# Changing a minibinder against a 2'-5' RNA ligase family protein

The target was a 2'-5' RNA ligase family protein from Pelagibius sp.

Target sequence: MTNFIVCYPQLSARNRQWIDRVRRNNDPQAEAIAPHVTLVFGFTEVERESLEEHLRERAAVQAPIAATFSALECHKGVREEAYYAYLMPARGRIALTALHDQLHRGVLADEKFGAPVYVPHVTLARSRSRAAIETLIASLTLPERGIAAVLPALTWVAADDGTIRDLAVFPFAGKPKAAHR

Starting binder: MTREEFFEKFFSIIDRIAERNGKVEKEEYIKVVEELLDEYGDDFSPEAQKRILRMLRSYYVRNLAEEFKI

Predicted starting complex, target first:
């Protein structure tokens, strides 16, 4: 059983449909998991009660994250011959990066080992061909104002034998920062 | 040898395998880990070797296993 910590963005029906249409034809995982932003990538060796306490504590002080996804990028997979189309946030990028860093403390500190620089994103596509990903990106038109979302919670996700399950949800309960600065 | 030097050797080997084969198979990964610990493991306490193994098993799942890159 492999564990992940993700955020499922709350999206308008129109924006969710835009993402689903791209993913349906281009992302092998589209039927197994909804569009998401991964915060902690695969791990297996963390005690359940310690993980739940860690996630609950982090979520208790995190405000919901307002995000706007407004760019498409081609990224190569780490040590693999695979390429991805990423939907990239402008608004929310700093908050997601900070949340990622805060999560990789305590019981999850070792799960940052060997990780590349964190790039917050929603995955739209995977291919062994860079050209296929670049052609896909060139064919897409984002909504003019980008894709607005709210990230309301951490979700603990488990993957086992081709099945992906949501095991627990930890709502963000922190107070929003004062507008300004 | 420090833990940092151990991991530098590990990544050098893994990078070469990935360049040659386009991926790193699980059996080859395990062999690399076992050979490095056989050669250099005596520089680490039993507790440190255990943590290194845990980190390397988690690293494989997170970065090299193809079936669940979420």
């Amino acid at each position: 059983m492999t564990n992940f910590i993700v955020c499922y963005p709350q999206l308008s029906a129109r924006n969710r449909q835009w993402i689903d249409r791209v993913r349906r034809n281009n992302d092998p995982q589209a039927e197994a998991i909804a569009p998401h932003v991964t915060l902690v990538f695969g791990f297996t060796e963390v005690e359940r009660e310690s993980l739940e306490e860690h996630l609950r504590e982090r979520a208790a002080v995190q405000a919901p994250i307002a995000a706007t996804f407004s760019a498409l990028e081609c990224h190569k997979g780490v040590r693999e011959e695979a390429y991805y189309a990423y939907l990239m946030p402008a608004r929310g990028r700093i908050a997601l990066t900070a949340l990622h860093d805060q999560l990789h403390r305590g019981v999850l500190a070792d799960e940052k080992f060997g990780a590349p620089v964190y790039v917050p994103h929603v995955t739209l596509a995977r291919s062994r061909s860079r050209a296929a990903i670049e052609t896909l990106i060139a064919s897409l038109t984002l909504p003019e104002r980008g894709i607005a979302a709210v990230l309301p919670a951490l979700t603990w996700v488990a993957a086992d034998d081709g099945t992906i399950r949501d095991l627990a949800v930890f709502p963000f309960a922190g107070k929003p920062k004062a507008a300004h600065r | 040898m420090t833990r940092e030097e151990f991991f530098e050797k590990f990544f050098s080997i893994i990078d070469r395998i990935a360049e040659r084969n386009g991926k790193v198979e699980k059996e080859e990964y395990i062999k690399v880990v076992e050979e490095l610990l056989d050669e250099y493991g005596d520089d680490f306490s039993p507790e440190a070797q255990k943590r290194i193994l845990r980190m390397l098993r988690s690293y494989y799942v997170r970065n090299l296993a193809e079936e669940f890159k979420i």

All structures were computed, and each outcome came from comparing modelled interfaces rather than from measurement.

## Trial 1: Ser58 to Phe

Ser58, in the binder's third helix, hydrogen-bonded to target Glu111. Phenylalanine there was predicted to be very harmful. The binder could no longer be placed reliably, perhaps because the ring needed too much room and could not replace the hydrogen bond.

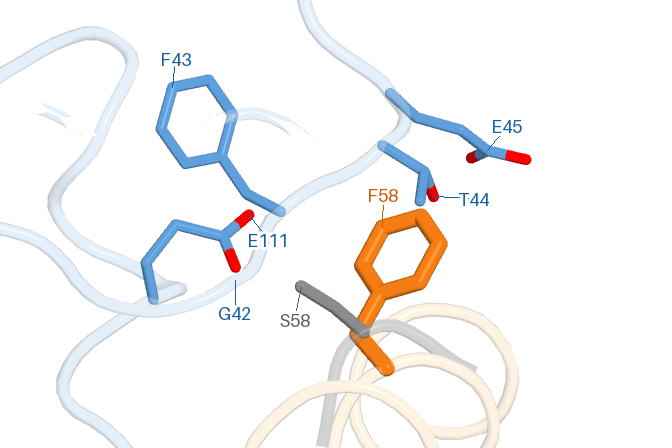
Binder Ser58 (gray) to Phe (orange), with target residues including Phe43 and Glu111 in blue. The close-ups each come from a single predicted structure, whose polar contacts are dashed; the text goes by what most predictions agree on, which may be fewer bonds.

## Trial 2: Arg62 to Gly

One turn along, Arg62 lay against target Phe41 and Gly42, formed a salt bridge with Glu111, and hydrogen-bonded to the backbones of Glu111 and Phe113. With glycine, predicted binding was greatly reduced. No dependable arrangement emerged, probably because glycine removed these side-chain interactions and loosened the helix.

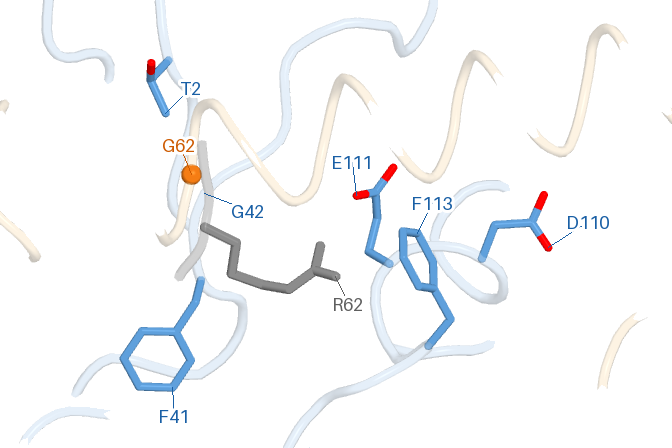
Arg62 to Gly, with target Phe41, Gly42, Glu111 and Phe113.

## Trial 3: Arg62 to Lys

The same arginine, paired with target Glu111, next became lysine. Predicted binding improved, and this design became the baseline. Lys62 kept the salt bridge but hydrogen-bonded to the target backbone at Phe41 and Gly42 instead. Its compact charged tip may have fitted this site better.

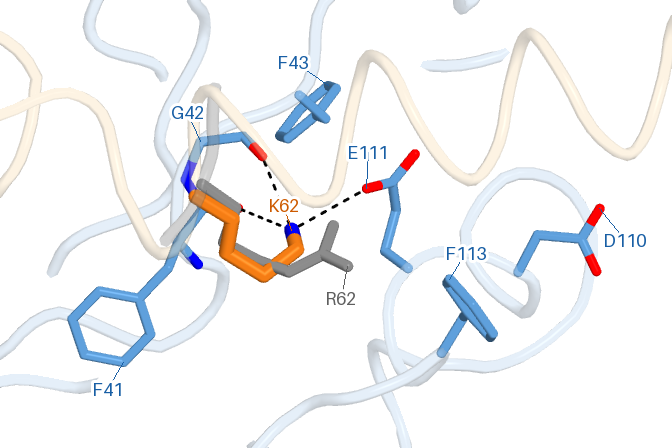
Arg62 to Lys, with target Phe41, Gly42 and Glu111.

## Trial 4: Leu64 to Phe

Leu64, in the third helix, rested against target Arg79. The change was predicted to be harmless but no real help, and was not kept. Phe64 also met Arg79, suggesting that either hydrophobic side chain could cover it.

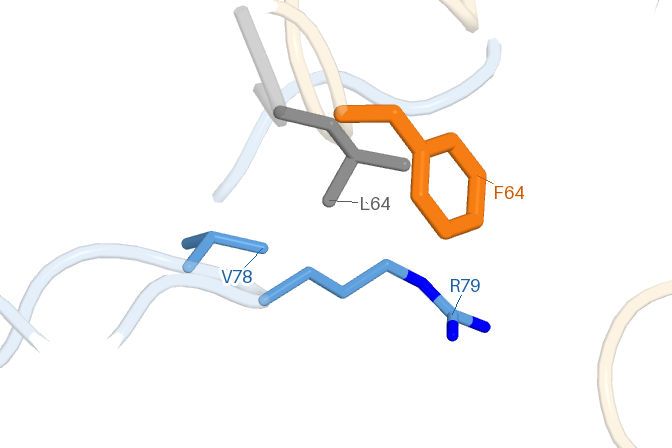
Leu64 to Phe, with target Val78 and Arg79.

## Trial 5: Asn63 to Tyr, Leu64 to Phe and Ile70 to Val

In the third helix, Asn63 touched target Val78 and Leu64 touched target Arg79. The binder's terminal Ile70 sat against target Phe4, His36 and Ile164, its backbone hydrogen-bonded to Thr38. By the model, the new design was more likely to bind, and all three changes entered the baseline.

Tyr63 spanned target Val78, Arg79 and Pro116, Phe64 stayed on Arg79, and Val70 gave up only Ile164. Tyrosine's broader surface may have helped, but this trial could not separate the changes.

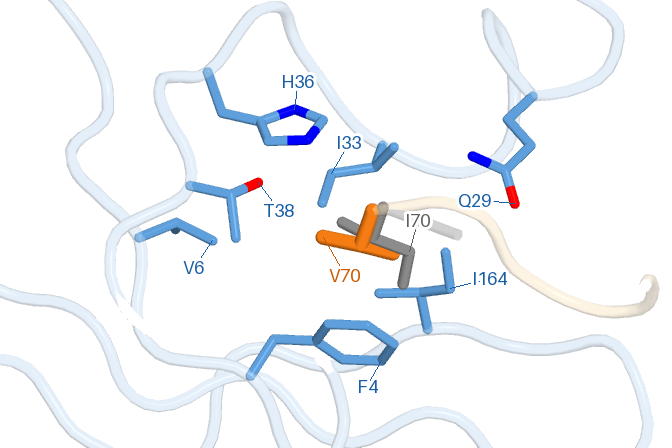
Ile70 to Val, with target Phe4, His36, Thr38 and Ile164.

## Trial 6: Tyr59 to Ser, Phe68 to Ser and Val70 to Ala

Tyr59, in the third helix, hydrogen-bonded to target Arg79 and covered Phe113 and Gly114. In the binder's tail, Phe68 met target Ala159, Gly162 and Ile164, while Val70 met target Phe4, His36 and Thr38. Predicted binding fell sharply, so the baseline stood.

The binder shifted, leaving Ser59 without a lasting partner, Ser68 against target Phe4, and Ala70 only grazing the surface. Lost hydrophobic bulk was a plausible cause, though no single change could be blamed.

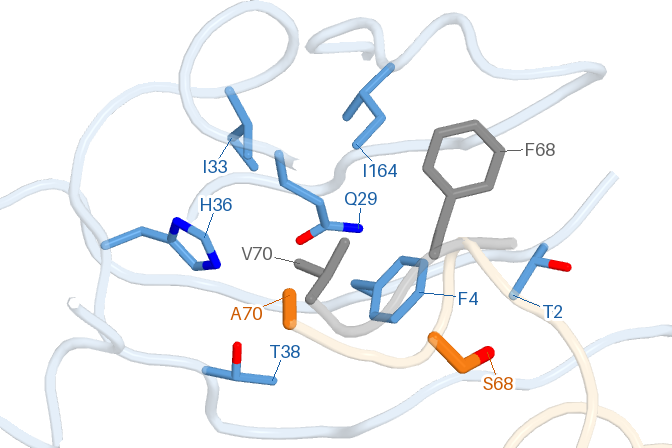
Val70 to Ala and Phe68 to Ser, with target Phe4, His36 and Ile164.

## Trial 7: Lys62 to Arg, Tyr63 to Phe and Val70 to Ile

Lys62 engaged target Phe41, Gly42 and Glu111; Tyr63 covered target Val78, Arg79 and Pro116; and Val70 lay by target Phe4 and His36. The combination was predicted to be harmful and was dropped.

Arg62 and Ile70 largely recovered their starting contacts, but Phe63 reached only target Arg79. The binder also moved, taking its Met55 and Leu56 off target Phe113. The result agreed with the earlier preference for lysine without isolating it.

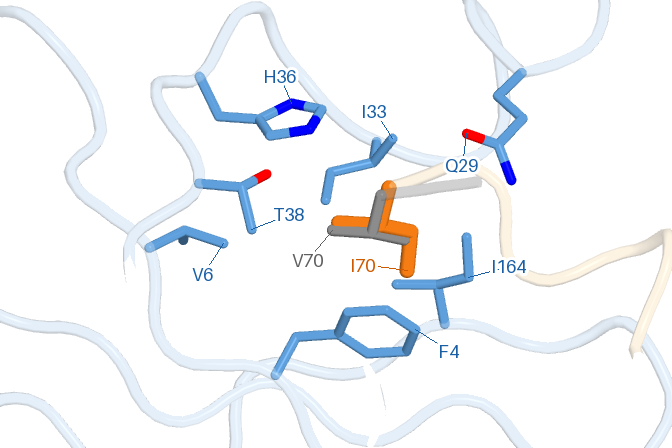
Val70 to Ile, with target Phe4, His36 and Ile164.

## Trial 8: Tyr63 to Asn

Tyr63, lying across target Val78, Arg79 and Pro116, was returned to asparagine on its own. The model judged this design less likely to bind, and tyrosine stayed. Asn63 kept target Arg79 and hydrogen-bonded to the Gly114 backbone, but lost Val78 and Pro116. The ring's coverage apparently outweighed that bond, supporting a role for tyrosine in trial 5.

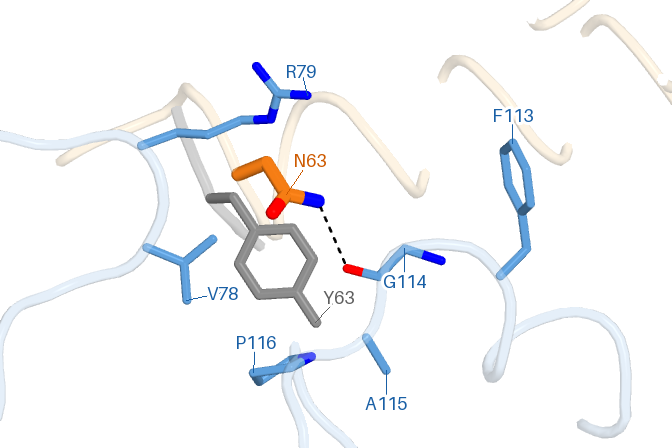
Tyr63 to Asn, with target Val78, Arg79, Gly114 and Pro116.

## Trial 9: Phe11 to Val

Phe11, in the binder's first helix, leaned on target Phe113. Valine greatly reduced predicted binding and was discarded. Val11 merely brushed target Arg79, and binder Leu56 and Tyr59 also lost contact with Phe113. The larger ring probably helped organize a hydrophobic cluster around that target residue.

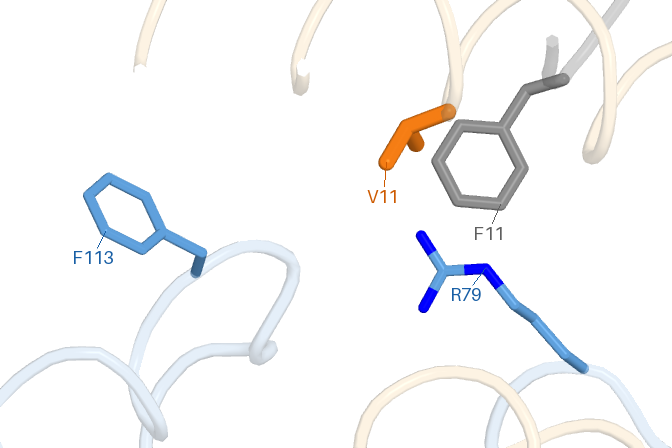
Phe11 to Val, with target Arg79 and Phe113.

## Trial 10: Phe11 to Ile

Isoleucine next replaced the same ring beside target Phe113. This design was far less likely to bind, by the model, so Phe11 remained. Ile11 touched target Gly114 instead, and binder Asp15 lost its salt bridge to target Arg79. Hydrophobicity alone seemed insufficient, since both branched replacements lacked phenylalanine's reach and flat face.

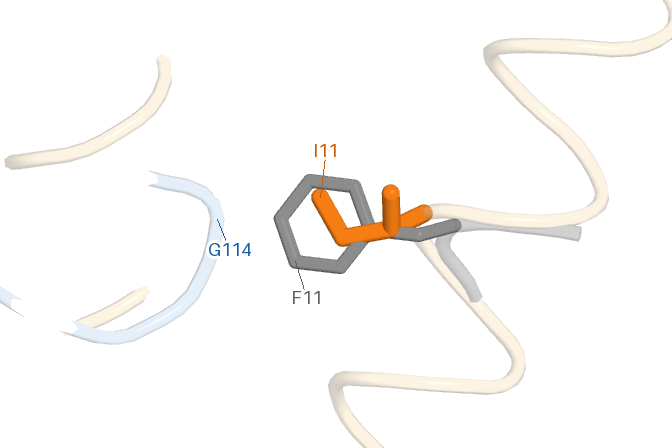
Phe11 to Ile near target Gly114, with the old binder superimposed on the new pose.

## Trial 11: Tyr59 to Trp

Tyr59 combined a hydrogen bond to target Arg79 with packing against Phe113 and Gly114. Tryptophan was predicted to be very harmful, leaving the baseline as it was. Of those partners, Trp59 retained only Phe113. Its larger ring, lacking a hydroxyl, apparently could not bridge the two target loops.

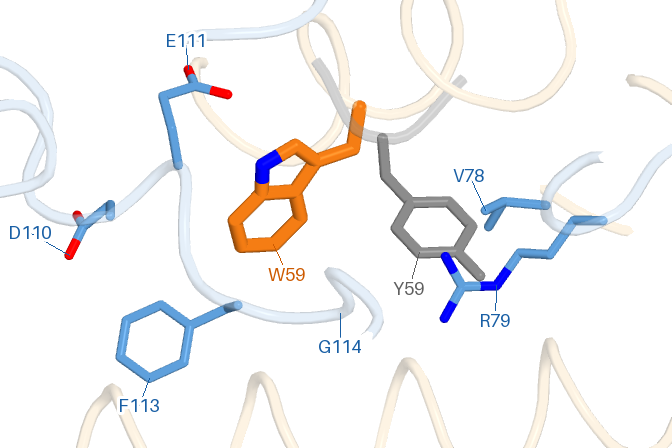
Tyr59 to Trp, with target Arg79, Phe113 and Gly114.

## Trial 12: Arg51 to His

Arg51, early in the third helix, lay against target Asp110 in a salt bridge. Predicted binding dropped steeply with histidine, which was not kept. His51 made only a hydrogen bond to Asp110, and binder Arg54 lost its own salt bridge there. A shorter, mostly neutral side chain probably suited this acidic spot poorly.

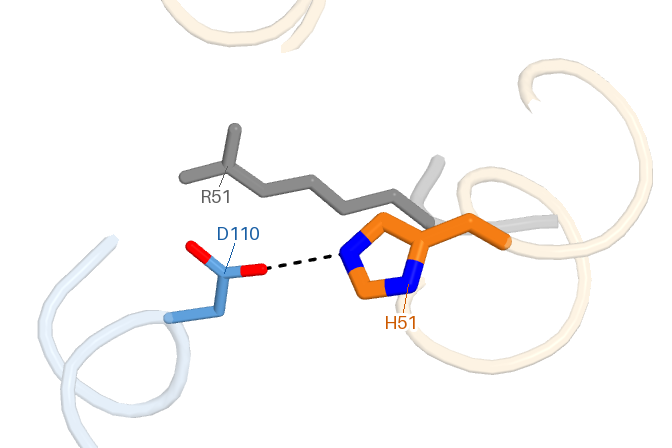
Arg51 to His, with target Asp110.

## Trial 13: Arg54 to Phe

A turn further on, Arg54 touched target Glu45 and formed a salt bridge with Asp110. The change was predicted to be harmful, and arginine stayed. Phe54 still touched Glu45 but could not pair with Asp110, suggesting that positive charge mattered between these acidic target residues.

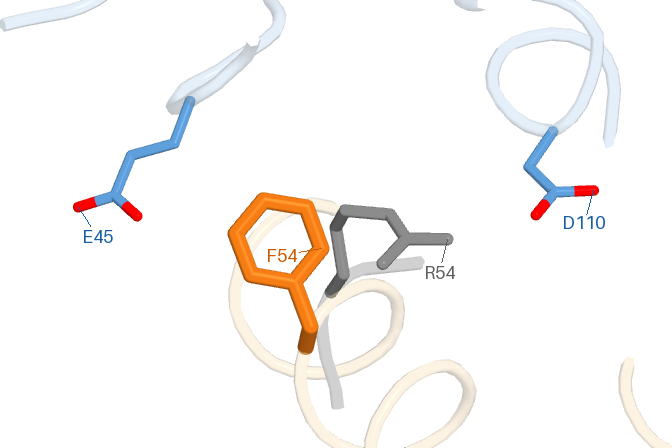
Arg54 to Phe, with target Glu45 and Asp110.

## Trial 14: Tyr59 to Leu

Leucine replaced the tyrosine linking target Arg79 with Phe113 and Gly114. The model made binding far less likely, and the baseline held. Leu59 reached only Gly114, while binder Tyr63 and Phe64 lost target Pro116 and Arg79, respectively. Together with the serine and tryptophan variants, this suggested that the position needed both tyrosine's ring and its hydroxyl.

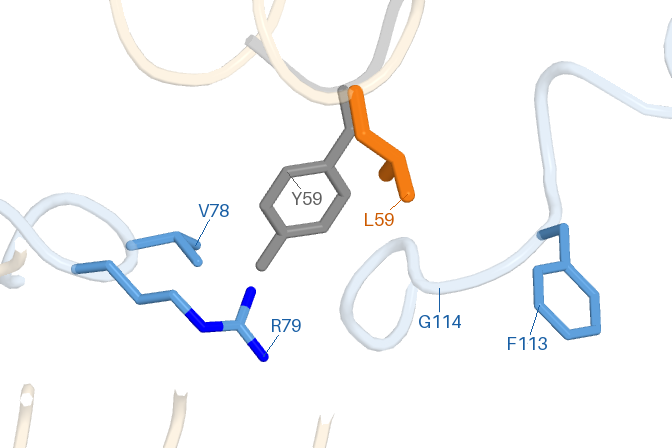
Tyr59 to Leu, with target Arg79, Phe113 and Gly114.

## Trial 15: Lys26 to Glu

Lys26, in the binder's second helix, had no persistent contact with the target. Reversing its charge was predicted to be helpful, and Glu26 joined the baseline.

Glu26 had no target partner either, although binder Ser58 now touched target Phe43 and the backbone of binder Phe68 hydrogen-bonded to target Gln29. Direct contacts did not explain the gain; an effect on overall charge or the binder's fold was possible.

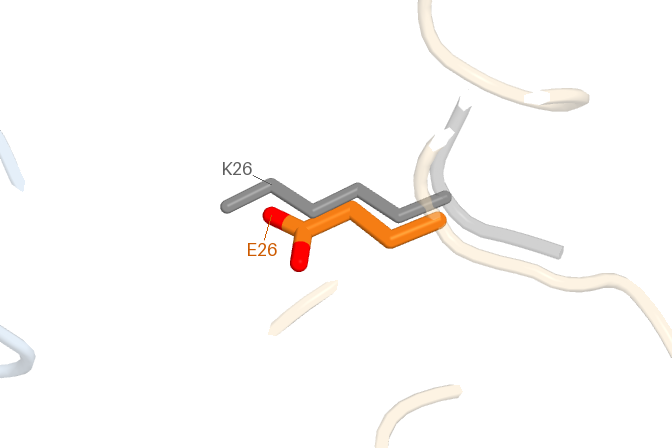
Lys26 to Glu, with no target residue near enough to draw.

## Trial 16: Leu56 to Phe, Tyr63 to Val and Phe68 to Ala

In the third helix, Leu56 touched target Phe113, and Tyr63 covered target Val78, Arg79 and Pro116. The tail's Phe68 nestled among target Phe4, Ala159, Gly162 and Ile164. Together the changes greatly reduced predicted binding, and none was kept.

Phe56 still met Phe113, but Val63 retained only Val78 and Ala68 scarcely reached Phe4. Removing two aromatic surfaces was a likely cause, though the individual effects remained unresolved.

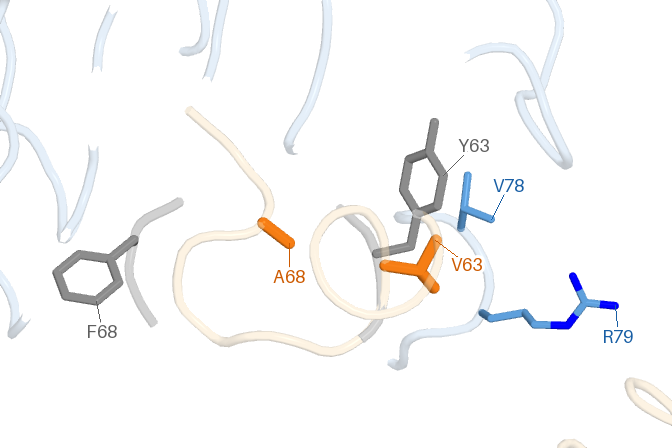
Phe68 to Ala and Tyr63 to Val, with target Val78 and Arg79 and the old binder superimposed on the new pose.

## The best design

The baseline from trial 15 was best overall, carrying Lys26 to Glu, Arg62 to Lys, Asn63 to Tyr, Leu64 to Phe and Ile70 to Val. Its interface was modelled with confidence, and predicted binding was greatly improved over the start.

Final binder: MTREEFFEKFFSIIDRIAERNGKVEEEEYIKVVEELLDEYGDDFSPEAQKRILRMLRSYYVKYFAEEFKV

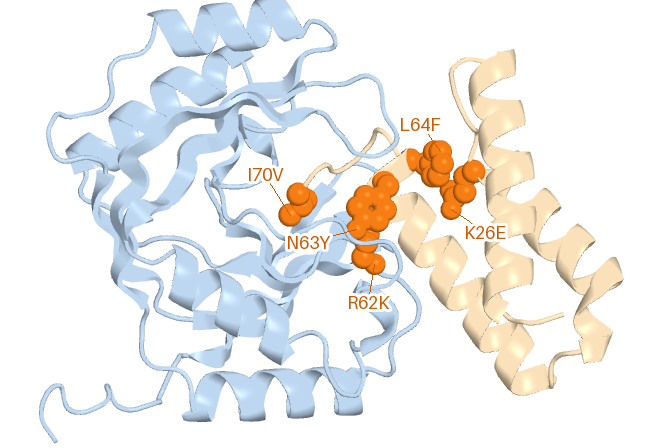
The final complex, with the target pale blue, the binder pale orange and side chains differing from the start as orange spheres.

## What this target wants from a binder

The predictions favored aromatic side chains against the target loops bearing Arg79 and Phe113: phenylalanine at binder position 11, a hydrogen-bonding tyrosine at 59, and another tyrosine at 63. Position 64 accepted leucine or phenylalanine.

They also favored positive charge opposite the target's acidic patch, with binder Arg51 and Arg54 facing Asp110, and lysine preferred over arginine at 62, facing Glu111. Small, polar serine suited binder position 58, and glutamate beat lysine at 26, away from the interface. In the tail, Phe68 and Val70 appeared to supply useful hydrophobic cover around target Phe4, though both positions were tested only in combinations.

The predictions argued against a bulky ring at 58, glycine at 62, removing the charges at 51 or 54, and treating the aromatic residues at 11, 59 and 63 as interchangeable hydrophobic bulk.